The starting design is a nanobody (VHH) of 113 residues, modelled against a DUF370 domain-containing protein, of which the sequence here may be a single domain. All structures and binding effects described here are computed, and none has been measured.

Target sequence: MSRSRELISLGPESLVLRERIVAIVKPDTIPIQRLIRRYDGEGQLIDLTGGGKARAAVITDAGFIILSPLRPKTIAARFLEAGDGMEKEEEK

Starting design: QVQLQESGGGLVQPGGSLRLSCAASGTLSRPAGTGWYRQAPGKERELVASILPFDFPLYAESVEGRFTISRDNVKNTLYLQMNSLKPEDTAMYYCRDYESRSWGQGTQVTVSS

Residues are numbered sequentially along each chain, not by an antibody scheme. The binder's CDR2 makes mostly nonpolar contacts: Leu52 rests on the target's Ile59, Pro53 on Tyr39, Phe54 on Arg38, Tyr39 and Glu42, and Phe56 on Pro31, Ile32 and Leu35. In CDR3, Tyr98 lies against the target's Val22 and Asp61, Arg96 forms a salt bridge with Asp61, and Arg101 forms one with Glu19 while sitting near the like-charged Arg20.

Each trial makes replacements in the binder and is compared with the reference, the best design up to that point.

## Trial 1: Ala32 and Phe54

With Ala32 to Pro and Phe54 to Met, predicted binding drops sharply. In the reference, Ala32 in CDR1 grazes the target's Asp61, Ala62 and Gly63, while Phe54 lies along the helix bearing Arg38, Tyr39 and Glu42. The variant cannot be placed reliably. Proline may constrain CDR1 and methionine lacks a flat ring, but the two effects cannot be separated.

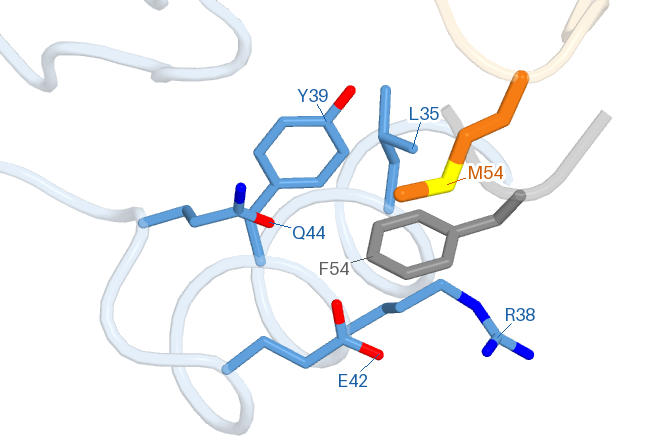
Phe54 to Met near the target's Arg38, Tyr39 and Glu42, with the old side chain gray, the new one orange and target residues blue. In every panel, a dashed line is a polar contact in that particular model; the description keeps to bonds found in a majority of the models.

## Trial 2: Tyr98

The Tyr98 to His variant is predicted to bind far less strongly than the reference. Tyrosine covers the target's Val22 and Asp61, whereas histidine yields no dependable pose. Its smaller, more polar ring is probably a poor partner for the valine.

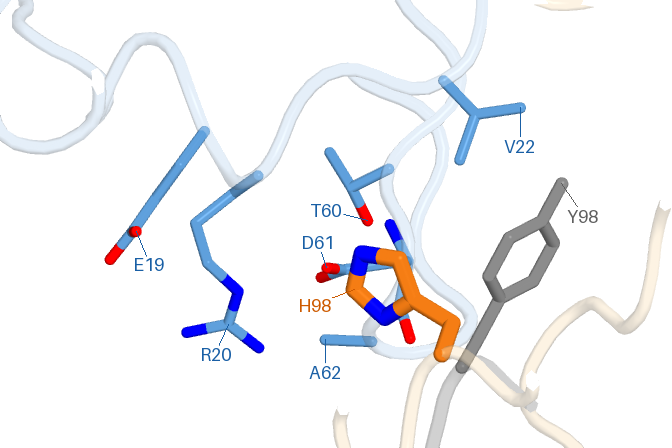
Tyr98 to His, laid onto the reference pose, near the target's Val22 and Asp61.

## Trial 3: Phe54 and Phe56

Taken together, Phe54 to Ile and Phe56 to Pro greatly underperform the reference in the model. Both rings leave the target's helical surface, from Pro31 to Glu42, and no convincing complex forms. The smaller side chains may cover too little, or proline may distort CDR2.

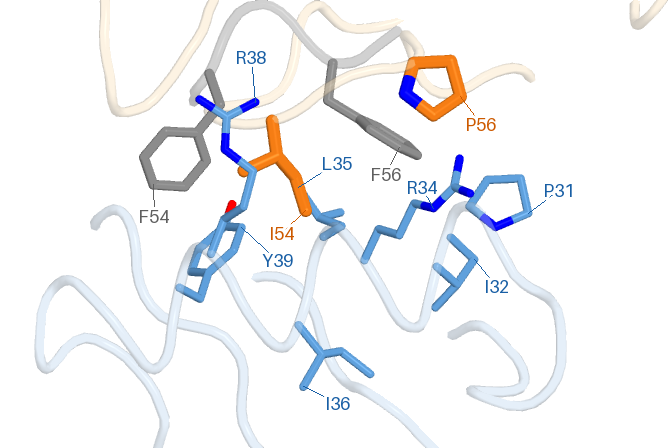
Phe54 to Ile and Phe56 to Pro, laid onto the reference pose, near the target's Pro31, Ile32, Leu35, Arg38 and Tyr39.

## Trial 4: Leu52

Leu52 to Glu is expected to make a much looser binder. Leucine rests on the target's Ile59, and with glutamate the binding mode becomes uncertain. A carboxylate here would presumably shed water without finding a compensating charge.

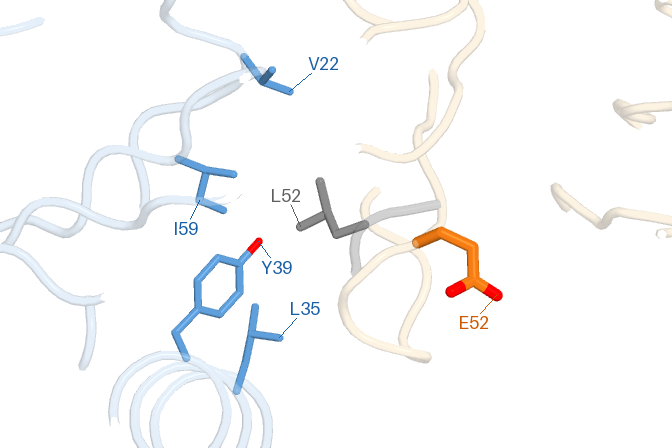
Leu52 to Glu, laid onto the reference pose, near the target's Leu35, Tyr39 and Ile59.

## Trial 5: Leu52

The computed binding result for Leu52 to Ile is a gain. Isoleucine keeps the contact with the target's Ile59, and two more appear: the binder's Phe54 reaches Leu35, and its Leu58 meets Ile59. Branching closer to the backbone may let CDR2 settle more snugly while staying nonpolar. This variant becomes the reference.

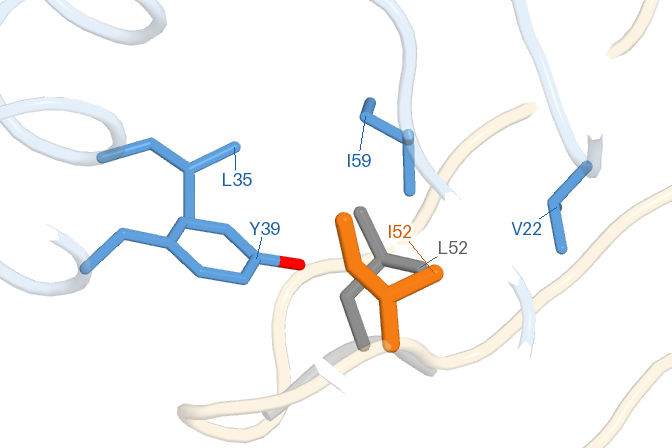
Leu52 to Ile near the target's Val22, Leu35, Tyr39 and Ile59.

## Trial 6: Phe54 and Phe56

With Phe54 to Asp and Phe56 to Leu, modelled binding falls steeply. The reference's two rings share the target's Leu35 and cover its helical neighbours, but the variant has no trustworthy pose. Aspartate could pair with the target's Arg38, yet it also brings negative charge near Glu42, and leucine offers less surface than phenylalanine. Either replacement could be responsible.

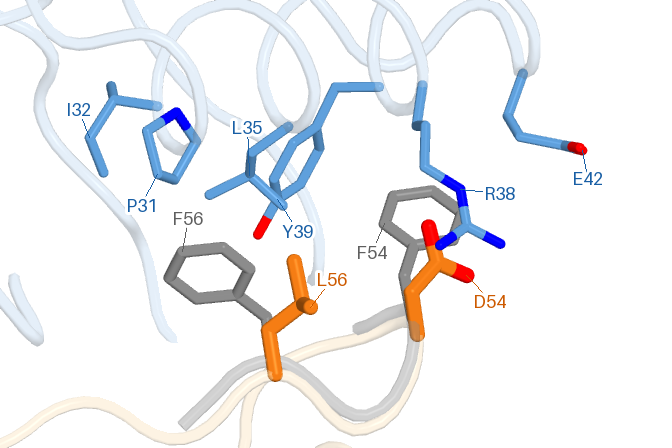
Phe54 to Asp and Phe56 to Leu, laid onto the reference pose, near the target's Ile32, Leu35, Arg38 and Glu42.

## Trial 7: Tyr98

The Tyr98 to Phe variant is predicted to bind less strongly than the reference. The ring still lies on the target's Val22 and Asp61, but the binder's Phe54 loses Leu35 and its Leu58 loses Ile59. Only a hydroxyl has been removed, so that group may help position the binder, although no specific hydrogen bond is identified.

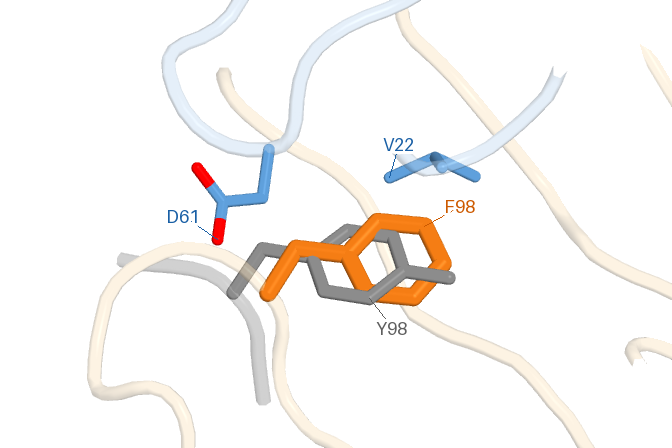
Tyr98 to Phe beside the target's Val22 and Asp61.

## Trial 8: Ile52

In the model, Ile52 to Asp falls far short of the reference. Isoleucine's fit against the target's Ile59 gives way to a complex that cannot be placed with confidence. As with glutamate, the likely cost is burying a negative charge against hydrocarbon.

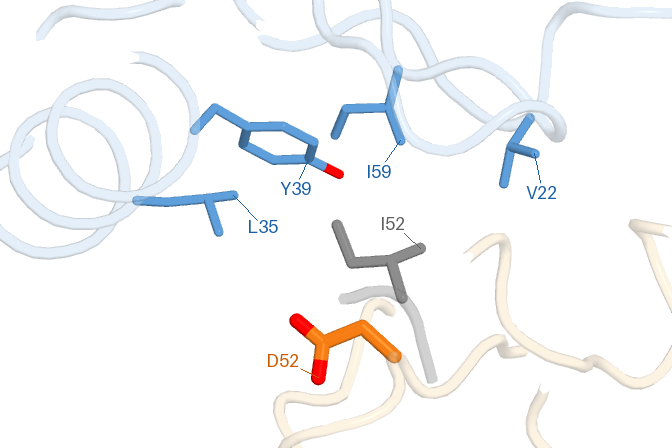
Ile52 to Asp, laid onto the reference pose, near the target's Leu35, Tyr39 and Ile59.

## Trial 9: Ala32

Ala32 to Lys is expected to make a tighter binder. Alanine by now sits against the target's Ala62, and lysine keeps that contact, while the binder's Phe54 slips off Leu35. A positive charge near the target's Asp61 could help, but no new salt bridge appears, so the contacts leave the gain unexplained. Lys32 joins Ile52 in the reference.

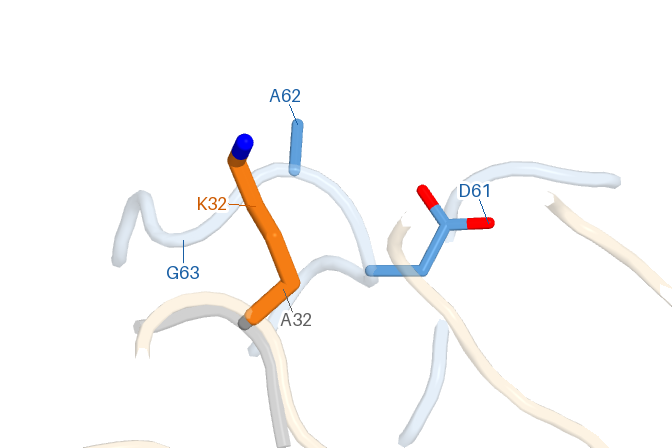
Ala32 to Lys beside the target's Asp61, Ala62 and Gly63.

## Trial 10: Arg96 and Tyr98

The computed result for Arg96 to Gly with Tyr98 to Val is a large loss of binding. The pair removes both the salt bridge to the target's Asp61 and the ring over Val22 and Asp61, and no reliable pose remains. CDR3 probably has too little left to grip with, though neither replacement is isolated.

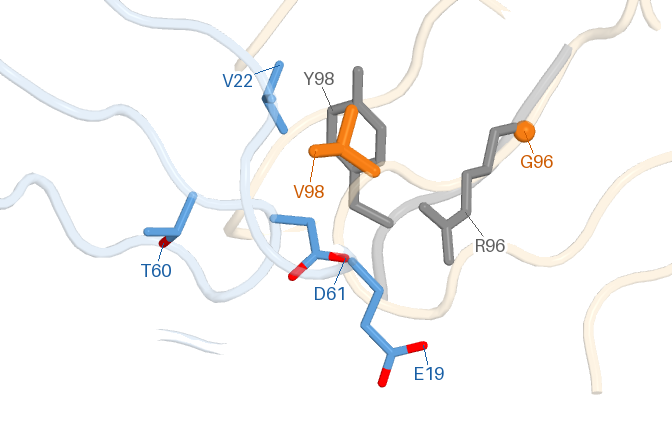
Arg96 to Gly and Tyr98 to Val, laid onto the reference pose, near the target's Glu19, Val22 and Asp61.

## Trial 11: Pro31 and Ser50

With Pro31 to Gln and Ser50 to Thr, predicted binding rises. Glutamine in CDR1 only brushes the target's Gly63, as proline does. In CDR2, serine's faint touch on the target's Val22 becomes proper packing with threonine, and the binder's Leu58 gains a contact with Val25. Threonine's extra methyl group plausibly suits the valine, but the gain belongs to the pair, and both are carried into the reference.

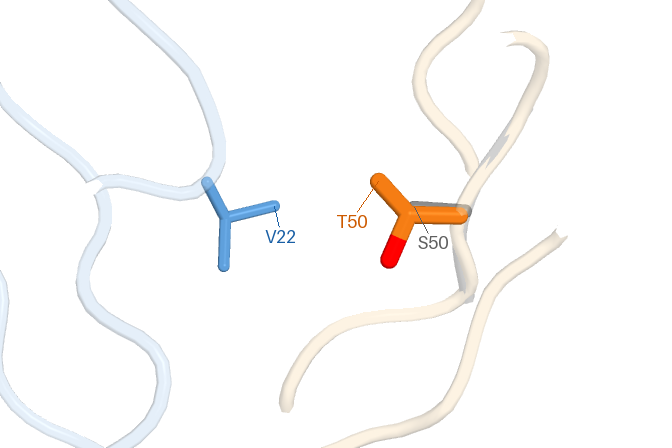
Ser50 to Thr beside the target's Val22.

## Trial 12: Pro53 and Phe56

The variant with Pro53 to Trp and Phe56 to Tyr is predicted to bind much more weakly than the reference. Proline rests on the target's Tyr39 and phenylalanine on Pro31, Ile32 and Leu35; the variant finds no credible pose. Tryptophan may crowd the interface or alter the loop, and tyrosine's hydroxyl may be unwelcome on a nonpolar patch.

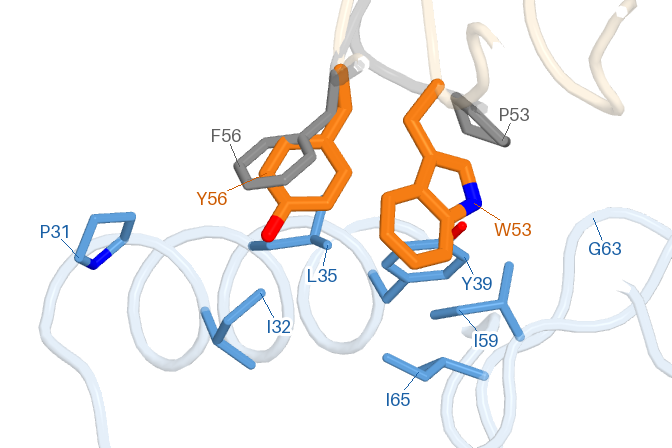
Pro53 to Trp and Phe56 to Tyr, laid onto the reference pose, near the target's Pro31, Ile32, Leu35 and Tyr39.

## Trial 13: Phe56

Phe56 to Val underperforms the reference in the model. Where the ring spans the target's Pro31, Ile32 and Leu35, valine only skims Leu35, and the binder's Leu58 also loses Val25. Being hydrophobic seems insufficient here, since the side chain must also reach across the patch.

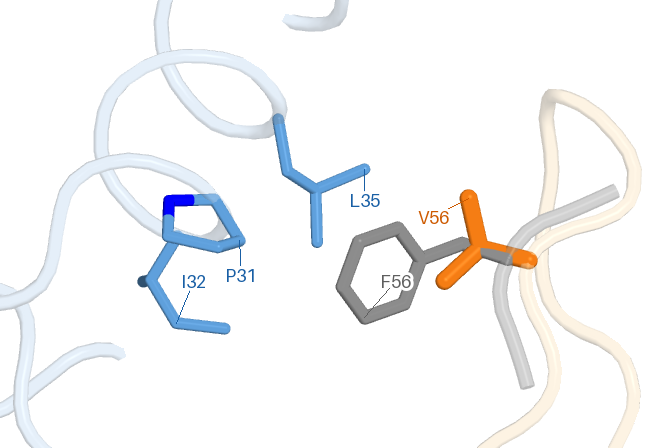
Phe56 to Val near the target's Pro31, Ile32 and Leu35.

## Trial 14: Arg96

Arg96 to Tyr is expected to make a far looser binder. The salt bridge with the target's Asp61 disappears, tyrosine makes no lasting target contact, and the binder's Leu58 leaves Val25. The bulky ring may fit poorly here, but the contacts alone do not establish the cause.

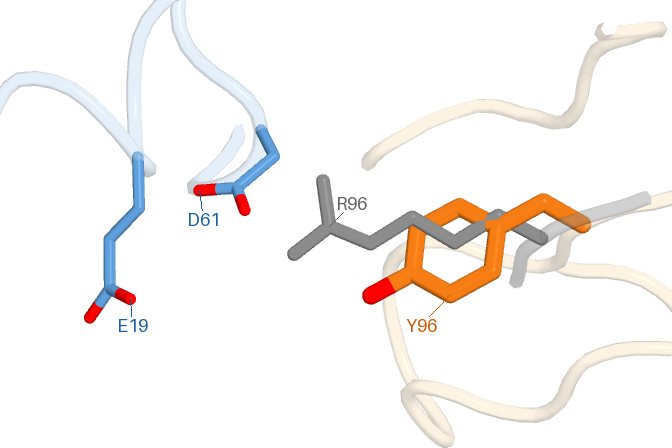
Arg96 to Tyr near the target's Glu19 and Asp61.

## Trial 15: Pro53 and Tyr98

The computed result for Pro53 to Leu with Tyr98 to Val is a severe loss of binding. The reference holds proline against the target's Tyr39 and tyrosine against Val22 and Asp61, while the variant's placement is unresolved. Given the earlier trials at position 98, losing the ring could be enough, so this says little about Pro53 alone.

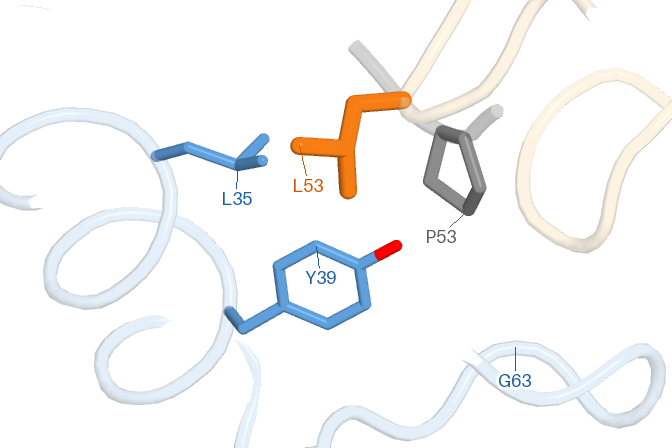
Pro53 to Leu, laid onto the reference pose, near the target's Leu35, Tyr39 and Gly63.

## Trial 16: Arg101

With Arg101 to Gln, predicted binding holds about steady. In this reference, arginine no longer bridges to the target's Glu19 but remains close to the positive Arg20. Glutamine removes that like-charge pairing and forms a hydrogen bond with the target's Asp61. The tidier chemistry brings no clear benefit, and the reference keeps Arg101.

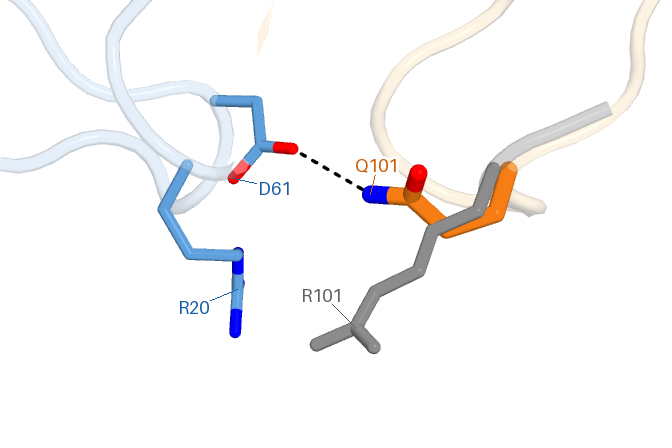
Arg101 to Gln near the target's Arg20 and Asp61.

## Trial 17: Ile52 and Leu58

The variant with Ile52 to Asp and Leu58 to Met is predicted to bind far less strongly than the reference. The original side chains meet the target's Ile59 and Val25 respectively, and the variant lacks a dependable pose. Asp52 alone behaves the same way in trial 8, so it probably suffices here, leaving methionine's effect unknown.

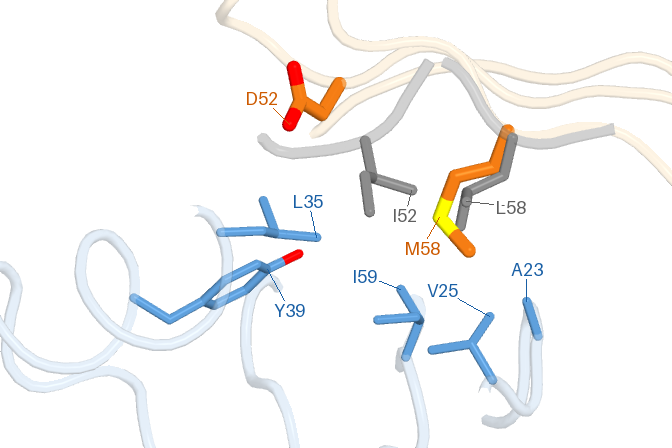
Ile52 to Asp and Leu58 to Met, laid onto the reference pose, near the target's Val25 and Ile59.

## Trial 18: Tyr98

In the model, Tyr98 to Asn trails the reference by a wide margin. Asparagine still touches the target's Asp61 but misses Val22. The binder's Thr50 also loses Val22 and its Leu58 loses Val25, although Ile52 gains Leu35. A short polar side chain apparently cannot replace the ring's cover of the valine.

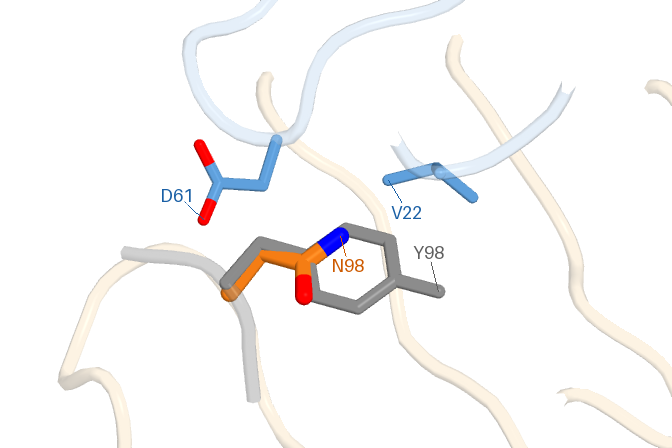
Tyr98 to Asn near the target's Val22 and Asp61.

## Trial 19: Arg96

Arg96 to His is expected to leave the binder neither clearly tighter nor looser. The salt bridge to the target's Asp61 goes, histidine has no persistent target contact, and the binder's Leu58 loses Val25. These same losses accompany tyrosine, so they cannot explain the very different outcomes. The bridge appears dispensable, and the smaller histidine may simply fit better than tyrosine. The reference keeps Arg96.

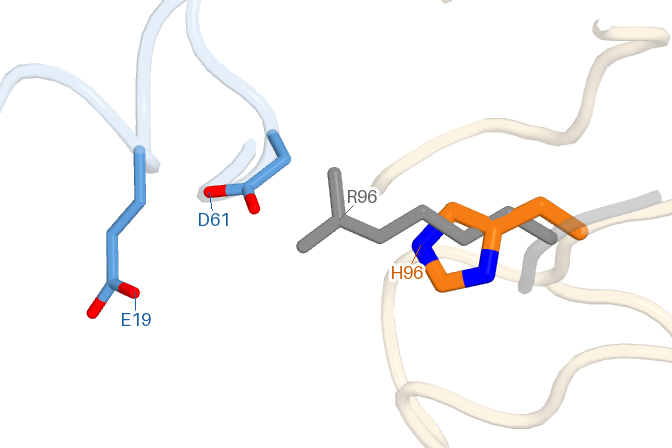
Arg96 to His near the target's Glu19 and Asp61.

## The resulting design

The best design is the one from trial 11, carrying Pro31 to Gln, Ala32 to Lys, Ser50 to Thr and Leu52 to Ile. It is predicted to bind far better than the starting design, with moderate confidence in the modelled interface.

Final sequence: QVQLQESGGGLVQPGGSLRLSCAASGTLSRQKGTGWYRQAPGKERELVATIIPFDFPLYAESVEGRFTISRDNVKNTLYLQMNSLKPEDTAMYYCRDYESRSWGQGTQVTVSS

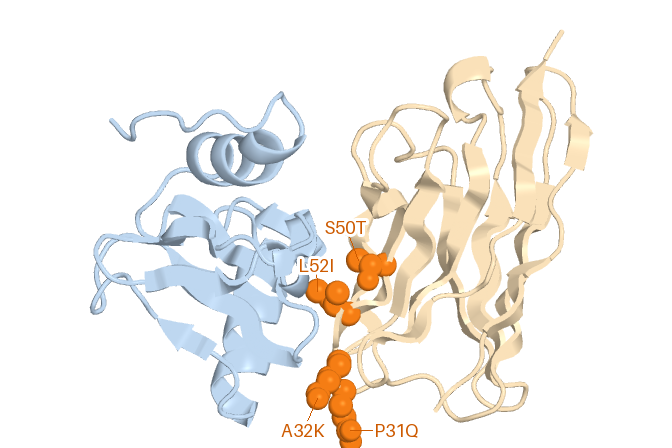
The whole final complex, with the target pale blue, the binder pale orange and the side chains that differ from the start as orange spheres.

## What the target wants from a binder

The predictions favor close nonpolar packing by CDR2. Binder position 52 needs a hydrophobic side chain against the target's Ile59, with isoleucine preferred to leucine. Position 56 favors a large ring across the target's Pro31, Ile32 and Leu35. The binder's Pro53 and Phe54 are sensible to keep against the helix around Tyr39, though neither is tested alone.

The target's Val22 is a second focus, met by the binder's Tyr98, Thr50 and framework Leu47. Tyrosine is preferred to every alternative tried at position 98, and Thr50 is supported only in combination with Gln31. Lysine is favored over alanine at binder position 32, beside the target's Ala62.

The charged CDR3 positions look more negotiable, with His96 and Gln101 each tolerated. The framework's Glu44 forms a salt bridge with the target's Arg18 in the final model, but its value is untested. The predictions argue against acidic residues at binder position 52, a small side chain at 56, smaller polar ones at 98 and tyrosine at 96.